A binder for this site has to reconcile two kinds of chemistry. The target, a YokE-like PH domain-containing protein from Poribacteria bacterium, presents a strand lined with charged side chains beside nonpolar patches on its helices. Covering the nonpolar surface is generally favorable, but nearby polar groups need new partners for any water they lose. Every structure and binding outcome described here is computed rather than measured.

Target sequence: MVEFDLLPERIKEIILKMLSPGEGVRMCFMAKGSLSKDFIVITDKRVFIVDERRMGGWVYANVKGDIPIADITEIEMKRGVVDRLLGQSSLSLKLEGYEYLIDKAPSGEAKKAFELITSIMEAGGQDQHSRGQV

Starting minibinder, 71 residues: DRLALAAILLPYALYYYYYYGDSEETFRANVRRIIRYANGEEEEEEEEFENAEVVVAGGLTTIRWRRRNHQ

The two are predicted to dock like this:
């Protein structure tokens, strides 16, 4: 698991600009799914998929996904033989007519993300009933 | 073939360790899994997932959770 404060500054800056007031970061991790590292940030409401892009010697943060958890209809974690041997999994976030893939995440992180996202999806289905208690 | 796959994956485990910065513990675990696989030893870890569907087909394990819609 990666702490948010330890993310590259470009990534932290863009995420902080995109957060709504009161929206908190719940989890961050890294996946090897592209030529560059993908950074996954899960908040109370959304999943961000961000990488760093190079263009003409410049480096900038690129938001590949800004996924409201309320819009997710199905989530899958997949692991084939290669994934199992390399201790990694893929995580698929499916929306109506679209899919976001987080590939080659460490299996422990993928499991934690799967459990976190499903818990938020369950809580969202019970709007109004959440309580302010510990 | 198992030997052929293991020969391809060992360099990947090393690449993950050297360039991606996997911990020594992670690297050793990856190498161990690959070597055991090459020797014909398979040990699959089963994980319990609450309220999730688990499908195993053709060497692929899929754990699925679908938002429940009302009726």
């Amino acid at each position: 698991m990666v702490e948010f404060d330890l993310l590259p500054e470009r990534i932290k800056e863009i995420i902080l600009k995109m957060l709504s007031p009161g929206e908190g970061v719940r989890m961050c991790f890294m996946a090897k799914g592209s030529l560059s590292k993908d950074f996954i940030v899960i908040t109370d409401k959304r999943v961000f998929i961000v990488d760093e892009r190079r263009m003409g010697g410049w480096v900038y943060a690129n938001v590949k996904g800004d996924i409201p958890i309320a819009d997710i209809t199905e989530i899958e974690m997949k692991r084939g033989v290669v994934d199992r041997l390399l201790g990694q999994s893929s995580l698929s976030l499916k929306l109506e007519g679209y899919e976001y893939l987080i590939d080659k995440a460490p299996s422990g992180e993928a499991k934690k993300a799967f459990e976190l996202i499903t818990s938020i999806m369950e809580a969202g289905g019970q709007d109004q009933h959440s309580r302010g208690q510990v | 073939d198992r030997l052929a796959l293991a020969a391809i994956l060992l360099p990947y485990a090393l690449y993950y360790y050297y360039y991606y910065g996997d911990s020594e513990e992670t690297f050793r675990a990856n190498v161990r899994r690959i070597i055991r696989y090459a020797n014909g030893e398979e040990e699959e870890e089963e994980e319990e997932f609450e309220n999730a569907e688990v499908v195993v087909a053709g060497g692929l394990t899929t754990i699925r959770w679908r938002r429940r819609n009302h009726q």

In the starting model, the binder's second strand pairs with the target's strand from T73 to R79, placing binder I63 and W65 against target F114. The binder's two helices cover target V81, V82, L85 and L86. Each design is made from, and compared with, the best sequence so far, called the parent sequence.

## Design 1: I63M

I63M is predicted to bind more loosely than the parent sequence. Binder I63 rests against target M77 and F114 and makes a backbone hydrogen bond to M77. With methionine, the binder shifts: residue 63 bonds to target R79, and binder W65 takes over the pairing with M77. Isoleucine's branched beta carbon favors strands, so a flexible, unbranched replacement may hold the alignment less well.

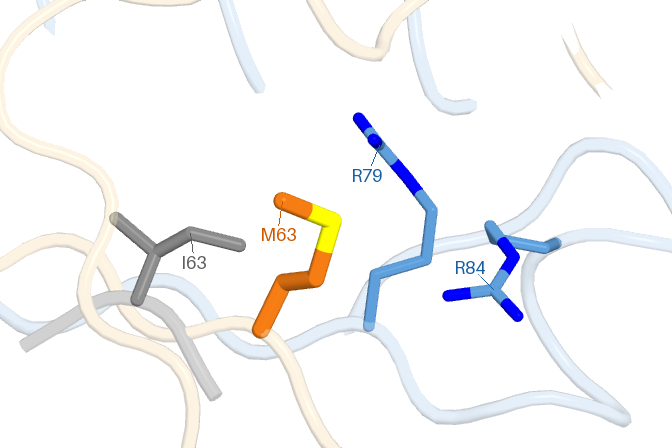
I63M near target R79 and R84, with the old binder laid onto the new pose, the old side chain gray, the new one orange and target residues blue. Each close-up shows one of several predicted models, with close polar atoms joined by dashes; the discussion ignores those that don't recur across predictions.

## Design 2: L60A and R64K

Predicted affinity for the L60A, R64K variant goes down. On the binder's second strand, A60 gives up leucine's contact with target R79. Binder R64 forms salt bridges to target E74 and E76, whereas K64 keeps only the E76 bridge and lies against target K78 in a shifted pose. Lysine may span neighboring carboxylates less well than arginine, but either mutation could be responsible.

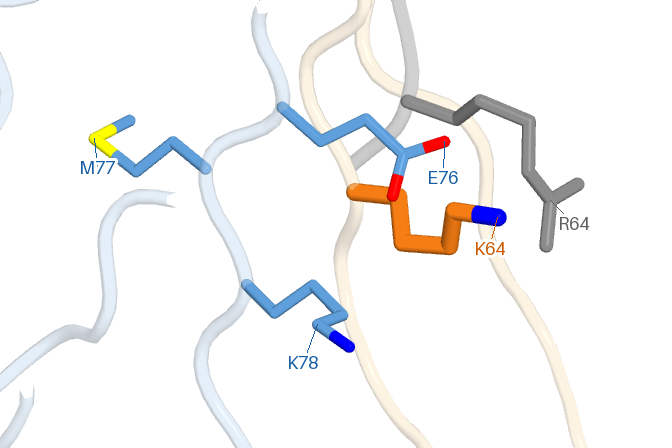
R64K beside target E76, M77 and K78, with the old binder laid onto the new pose.

## Design 3: I63S

The computed effect of I63S on binding is strongly negative. The variant cannot be placed reliably on the target, so its contacts are unknown. Small, polar serine is presumably a poor substitute for isoleucine against the nonpolar target residues M77 and F114.

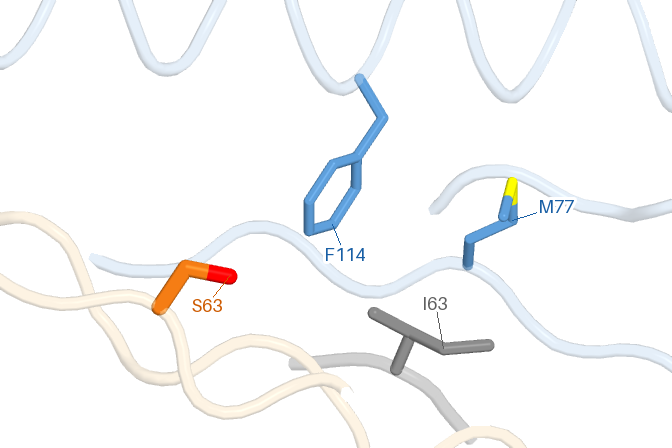
I63S overlaid on the parent's pose, beside target M77 and F114.

## Design 4: I34E and R68A

The I34E, R68A variant is predicted to bind far less strongly than the parent sequence, and no trustworthy pose emerges. In the parent, I34 on the binder's second helix grazes target L85 and L86, while binder loop residue R68 has no lasting target contact. A carboxylate beside those leucines is a plausible cause, though the mutations are not tested separately.

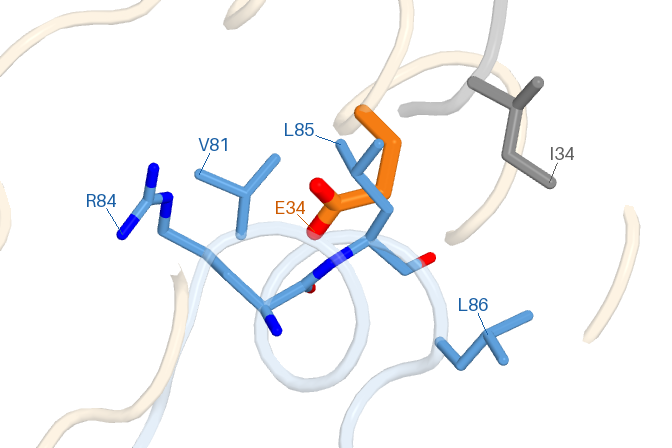
I34E overlaid on the parent's pose, near target V81, R84, L85 and L86.

## Design 5: F49R

The F49R variant brings no predicted gain or loss. Binder loop residue F49 lies against target M77, K111 and F114, but arginine finds no steady partner. The binder shifts, bringing its T62 against target G80 and its I63 backbone to target R79. These new contacts may offset the lost packing. The parent keeps F49.

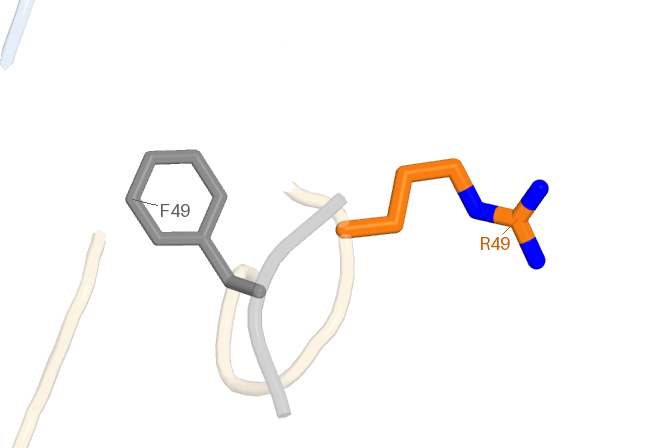
F49R with the old binder laid onto the new pose and no target residue near enough to draw.

## Design 6: Y16R

Y16R is probably indistinguishable from the parent sequence in modelled binding. On the binder's first helix, both side chains touch target K32 and hydrogen-bond to target Q88. Arginine brings a like charge near K32 and leaves target L86, which binder Y12 now covers. The preserved bond and the neighbor's help may explain the tolerance. The mutation is not kept.

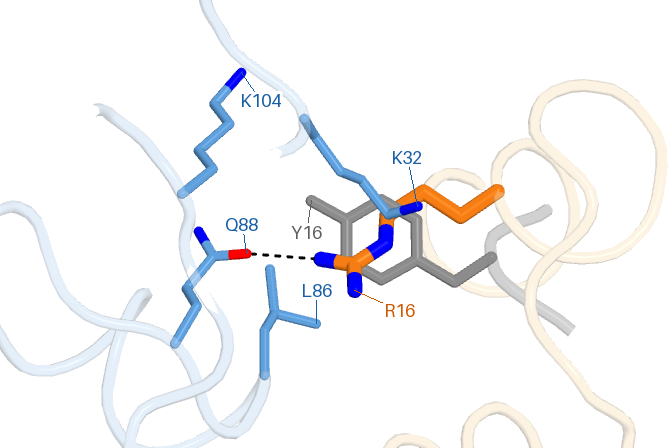
Y16R among target K32, L86, Q88 and K104.

## Design 7: L9A

Predicted affinity for the L9A variant goes up. L9, on the binder's first helix, touches target V82 and L85, while alanine reaches only L85. Yet binder L5, I8 and Y12 now meet target V81, V82 and L86, respectively, as binder Y16 leaves L86. A smaller side chain apparently lets more of the helix settle onto this nonpolar patch. L9A joins the parent sequence.

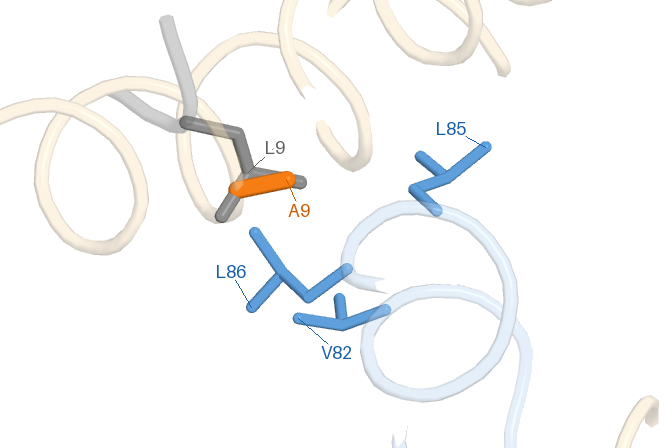
L9A facing target V82, L85 and L86.

## Design 8: A13R

The predicted effect of A13R on binding is negative. Alanine and arginine alike only brush target L86 from the binder's first helix. Elsewhere, a salt bridge between binder E43 and target R84 disappears. A bulky charge may be unwelcome beside leucine, but the contacts do not clearly explain the result.

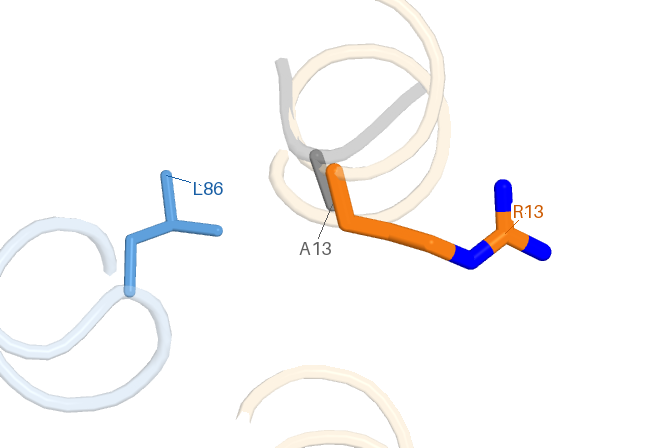
A13R next to target L86.

## Design 9: I63V

As modelled, the I63V variant seems to bind about as strongly as the parent sequence. Valine preserves the backbone bond to target M77 and the packing against target M77 and F114. Set beside methionine and serine, this suggests that the position suits a side chain that is both nonpolar and beta-branched. The parent retains I63.

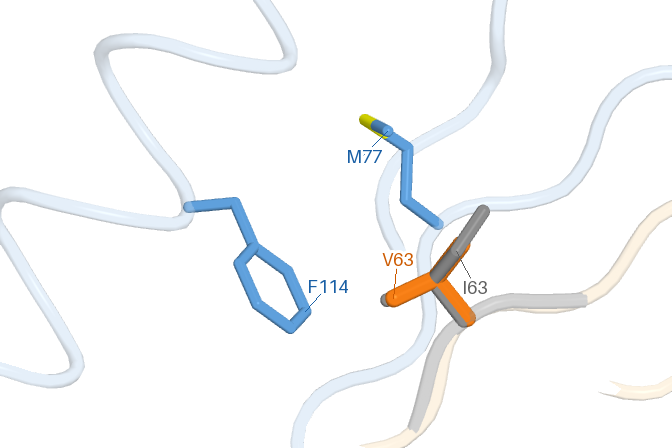
I63V against target M77 and F114.

## Design 10: W65F

The W65F variant is a keeper, predicted to bind better. On the binder's second strand, phenylalanine retains the backbone bond to target I75 and the packing against target I75, T118, M121 and E122. It loses tryptophan's contact with target F114 and hydrogen bond to E122, and binder E43 loses its bridge to target R84. The smaller ring may fit more comfortably, though the contacts alone do not explain the gain. The parent sequence now carries L9A and W65F.

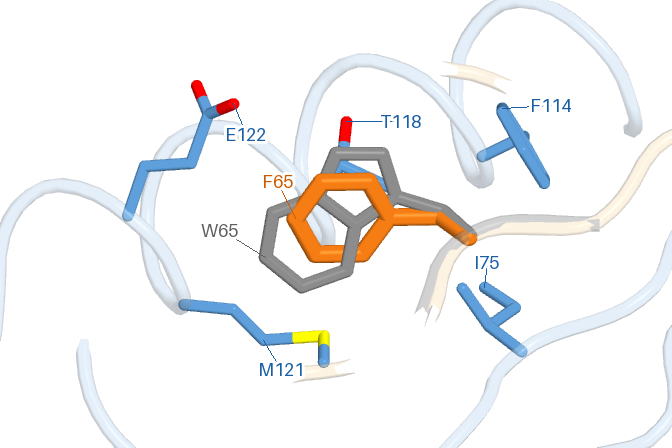
W65F among target I75, F114, T118, M121 and E122.

## Design 11: F65Y

F65Y is expected to bind much like the parent sequence. Tyrosine keeps phenylalanine's contacts and also reaches target F114. There appears to be room for the hydroxyl, but the added contact brings no predicted benefit, so binder F65 stays.

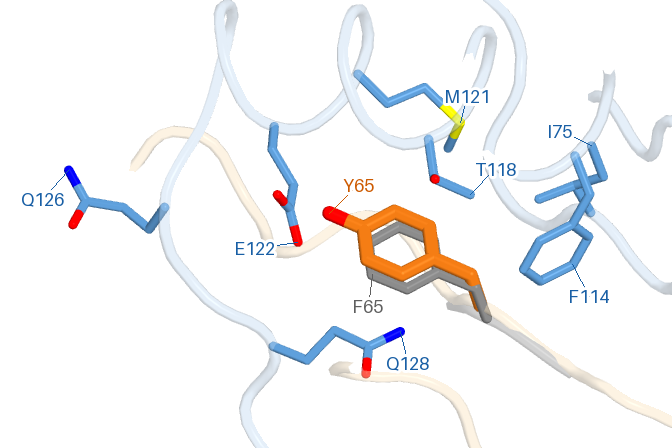
F65Y with target residues including I75, F114, T118, M121 and E122.

## Design 12: I63V and F65Y

Predicted affinity for the I63V, F65Y variant stays about the same. Binder V63 and Y65 keep their backbone bonds to target M77 and I75, respectively, and both touch target F114. Each conservative mutation behaves as it does alone, with no sign of cooperation, and neither is carried forward.

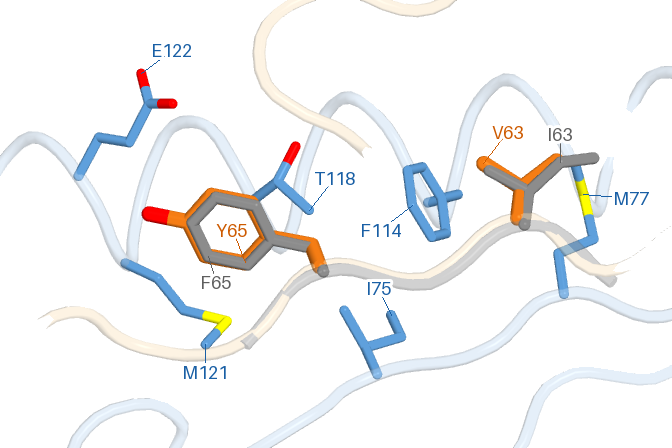
I63V and F65Y beside target I75, M77, F114, T118, M121 and E122.

## Design 13: Y20R and N30Q

The computed effect of Y20R with N30Q on binding is positive. In a binder loop, Y20 lies against target K32 and K37; arginine leaves K37 but stays against K32 and hydrogen-bonds to its backbone. On the binder's second helix, Q30 keeps asparagine's contact with target L86 and adds a hydrogen bond to that residue's backbone. Longer, flexible donors may reach backbone carbonyls more easily, although neither mutation can be credited alone. Both enter the parent sequence.

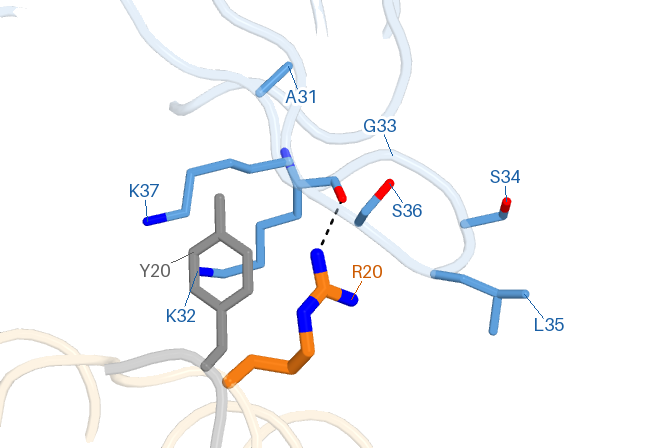
Y20R alongside the target segment from A31 to K37, including K32.

## Design 14: I63K and R64N

The I63K, R64N variant is expected to bind far less strongly than the parent sequence. Neither new strand residue holds a target contact, so the pairing with target M77, packing against target F114 and salt bridges to target E74 and E76 vanish from these positions. The binder moves, bringing its Y12 to target K104 and its E53 to F114. Putting charge on a nonpolar surface and removing it beside acidic residues could both contribute.

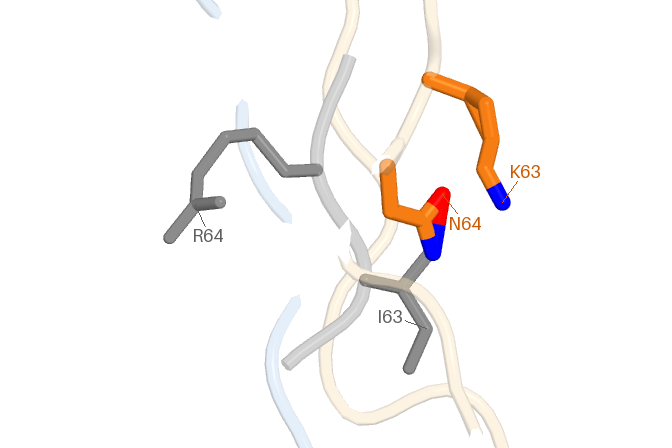
I63K and R64N with the old binder laid onto the new pose and no target residue within drawing range.

## Design 15: T62E

The T62E variant is one to drop, with weaker predicted binding. Binder T62 sits against target E76 and K78, whereas glutamate only skims target R79 and G80 in a shifted pose. Binder E47 also loses its salt bridge to R79. Repulsion from E76, or the loss of threonine's strand-favoring branch, may outweigh any attraction to K78.

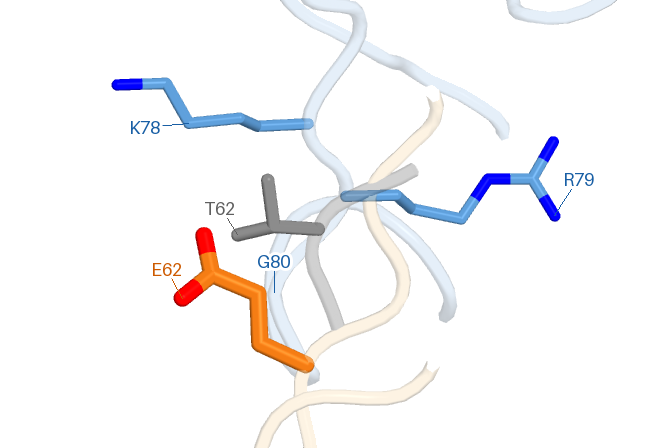
T62E near target K78, R79 and G80, with the old binder laid onto the new pose.

## Design 16: Y37L and R66K

Y37L with R66K gives looser predicted binding than the parent sequence. On the binder's second helix, Y37 covers target V81 and L85, but leucine reaches only L85. On the binder's strand, K66 still touches target E74 but lacks arginine's salt bridge. Each mutation keeps some of the original chemistry yet sheds an interaction, and either loss might matter.

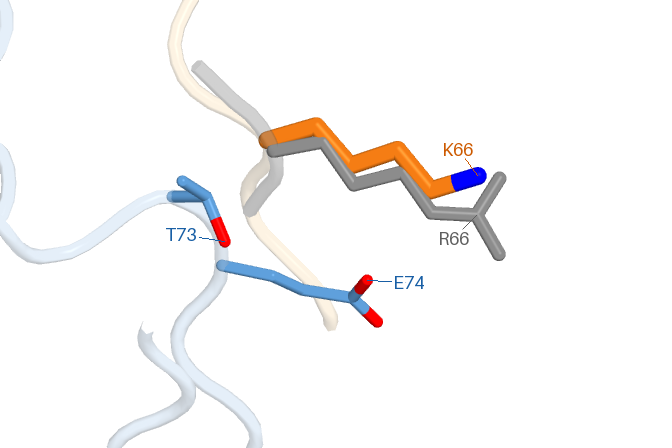
R66K beside target T73 and E74.

## Design 17: N51I

Predicted affinity for the N51I variant falls sharply. Binder loop residue N51 hydrogen-bonds to target E122, while isoleucine lies against target F114 instead. The pose changes, binder F49 leaves target M77 and F114, and binder R20 loses its bond to the target K32 backbone. The new nonpolar contact may draw the loop into an arrangement that disturbs the wider interface.

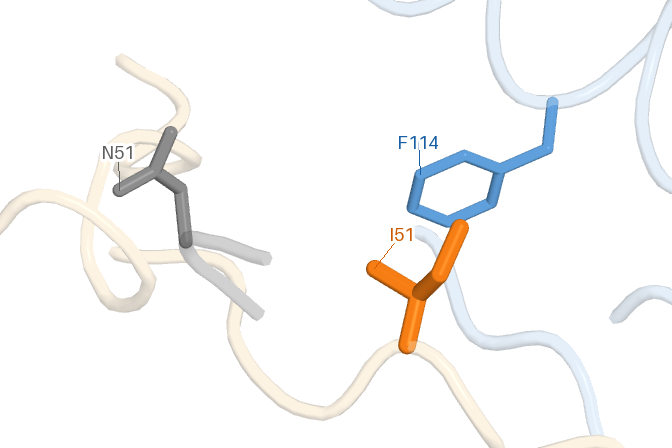
N51I next to target F114, with the old binder laid onto the new pose.

## Design 18: Y12R and Y37R

The modelled effect of Y12R with Y37R on binding is strongly negative, and the variant has no dependable placement. In the parent's helices, binder Y12 covers target L86 and binder Y37 covers target V81 and L85. Replacing both rings with positive charges likely mismatches this nonpolar patch, which also borders target R84. The share of each mutation is unknown.

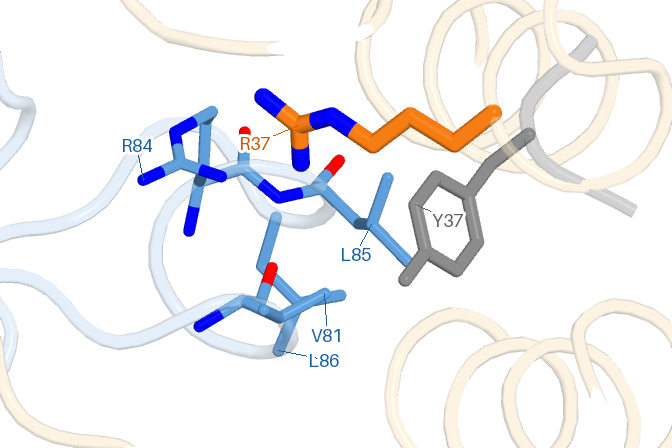
Y37R overlaid on the parent's pose, near target V81, R84, L85 and L86.

## What the target wants

The best sequence overall is design 13, which carries L9A, Y20R, N30Q and W65F. It is predicted to bind far better than the starting minibinder, and its interface is modelled with confidence.

Final sequence: DRLALAAIALPYALYYYYYRGDSEETFRAQVRRIIRYANGEEEEEEEEFENAEVVVAGGLTTIRFRRRNHQ

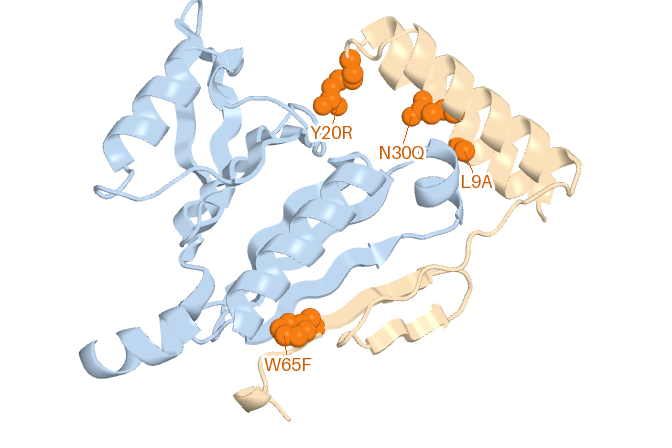
The final complex, with the target pale blue, the binder pale orange and the side chains changed by L9A, Y20R, N30Q and W65F as orange spheres.

The predictions favor a binder strand paired with the backbone of target T73, I75, M77 and R79. Binder position 63 does best with nonpolar, beta-branched isoleucine or valine, and position 65 with phenylalanine or tyrosine in preference to tryptophan. They also favor keeping binder T62, along with R64 and R66 opposite the target's acidic E74 and E76, although the evidence for these arginines comes from paired mutations.

Over target V81, V82, L85 and L86, the favored binder surface is largely nonpolar, with a small alanine at position 9 among L5, I8, Y12, I34 and Y37. Around it, binder R20 and Q30 are favored as a pair, donating hydrogen bonds to the target backbone, and polar N51 is preferred to isoleucine near target E122. Binder positions 16 and 49 each tolerate arginine without predicted gain.

The predictions argue against methionine or serine at binder position 63, glutamate at 62, and new charges facing the target's leucine patch. They favor a side chain that lets its neighbors sit well, even when it makes fewer contacts itself.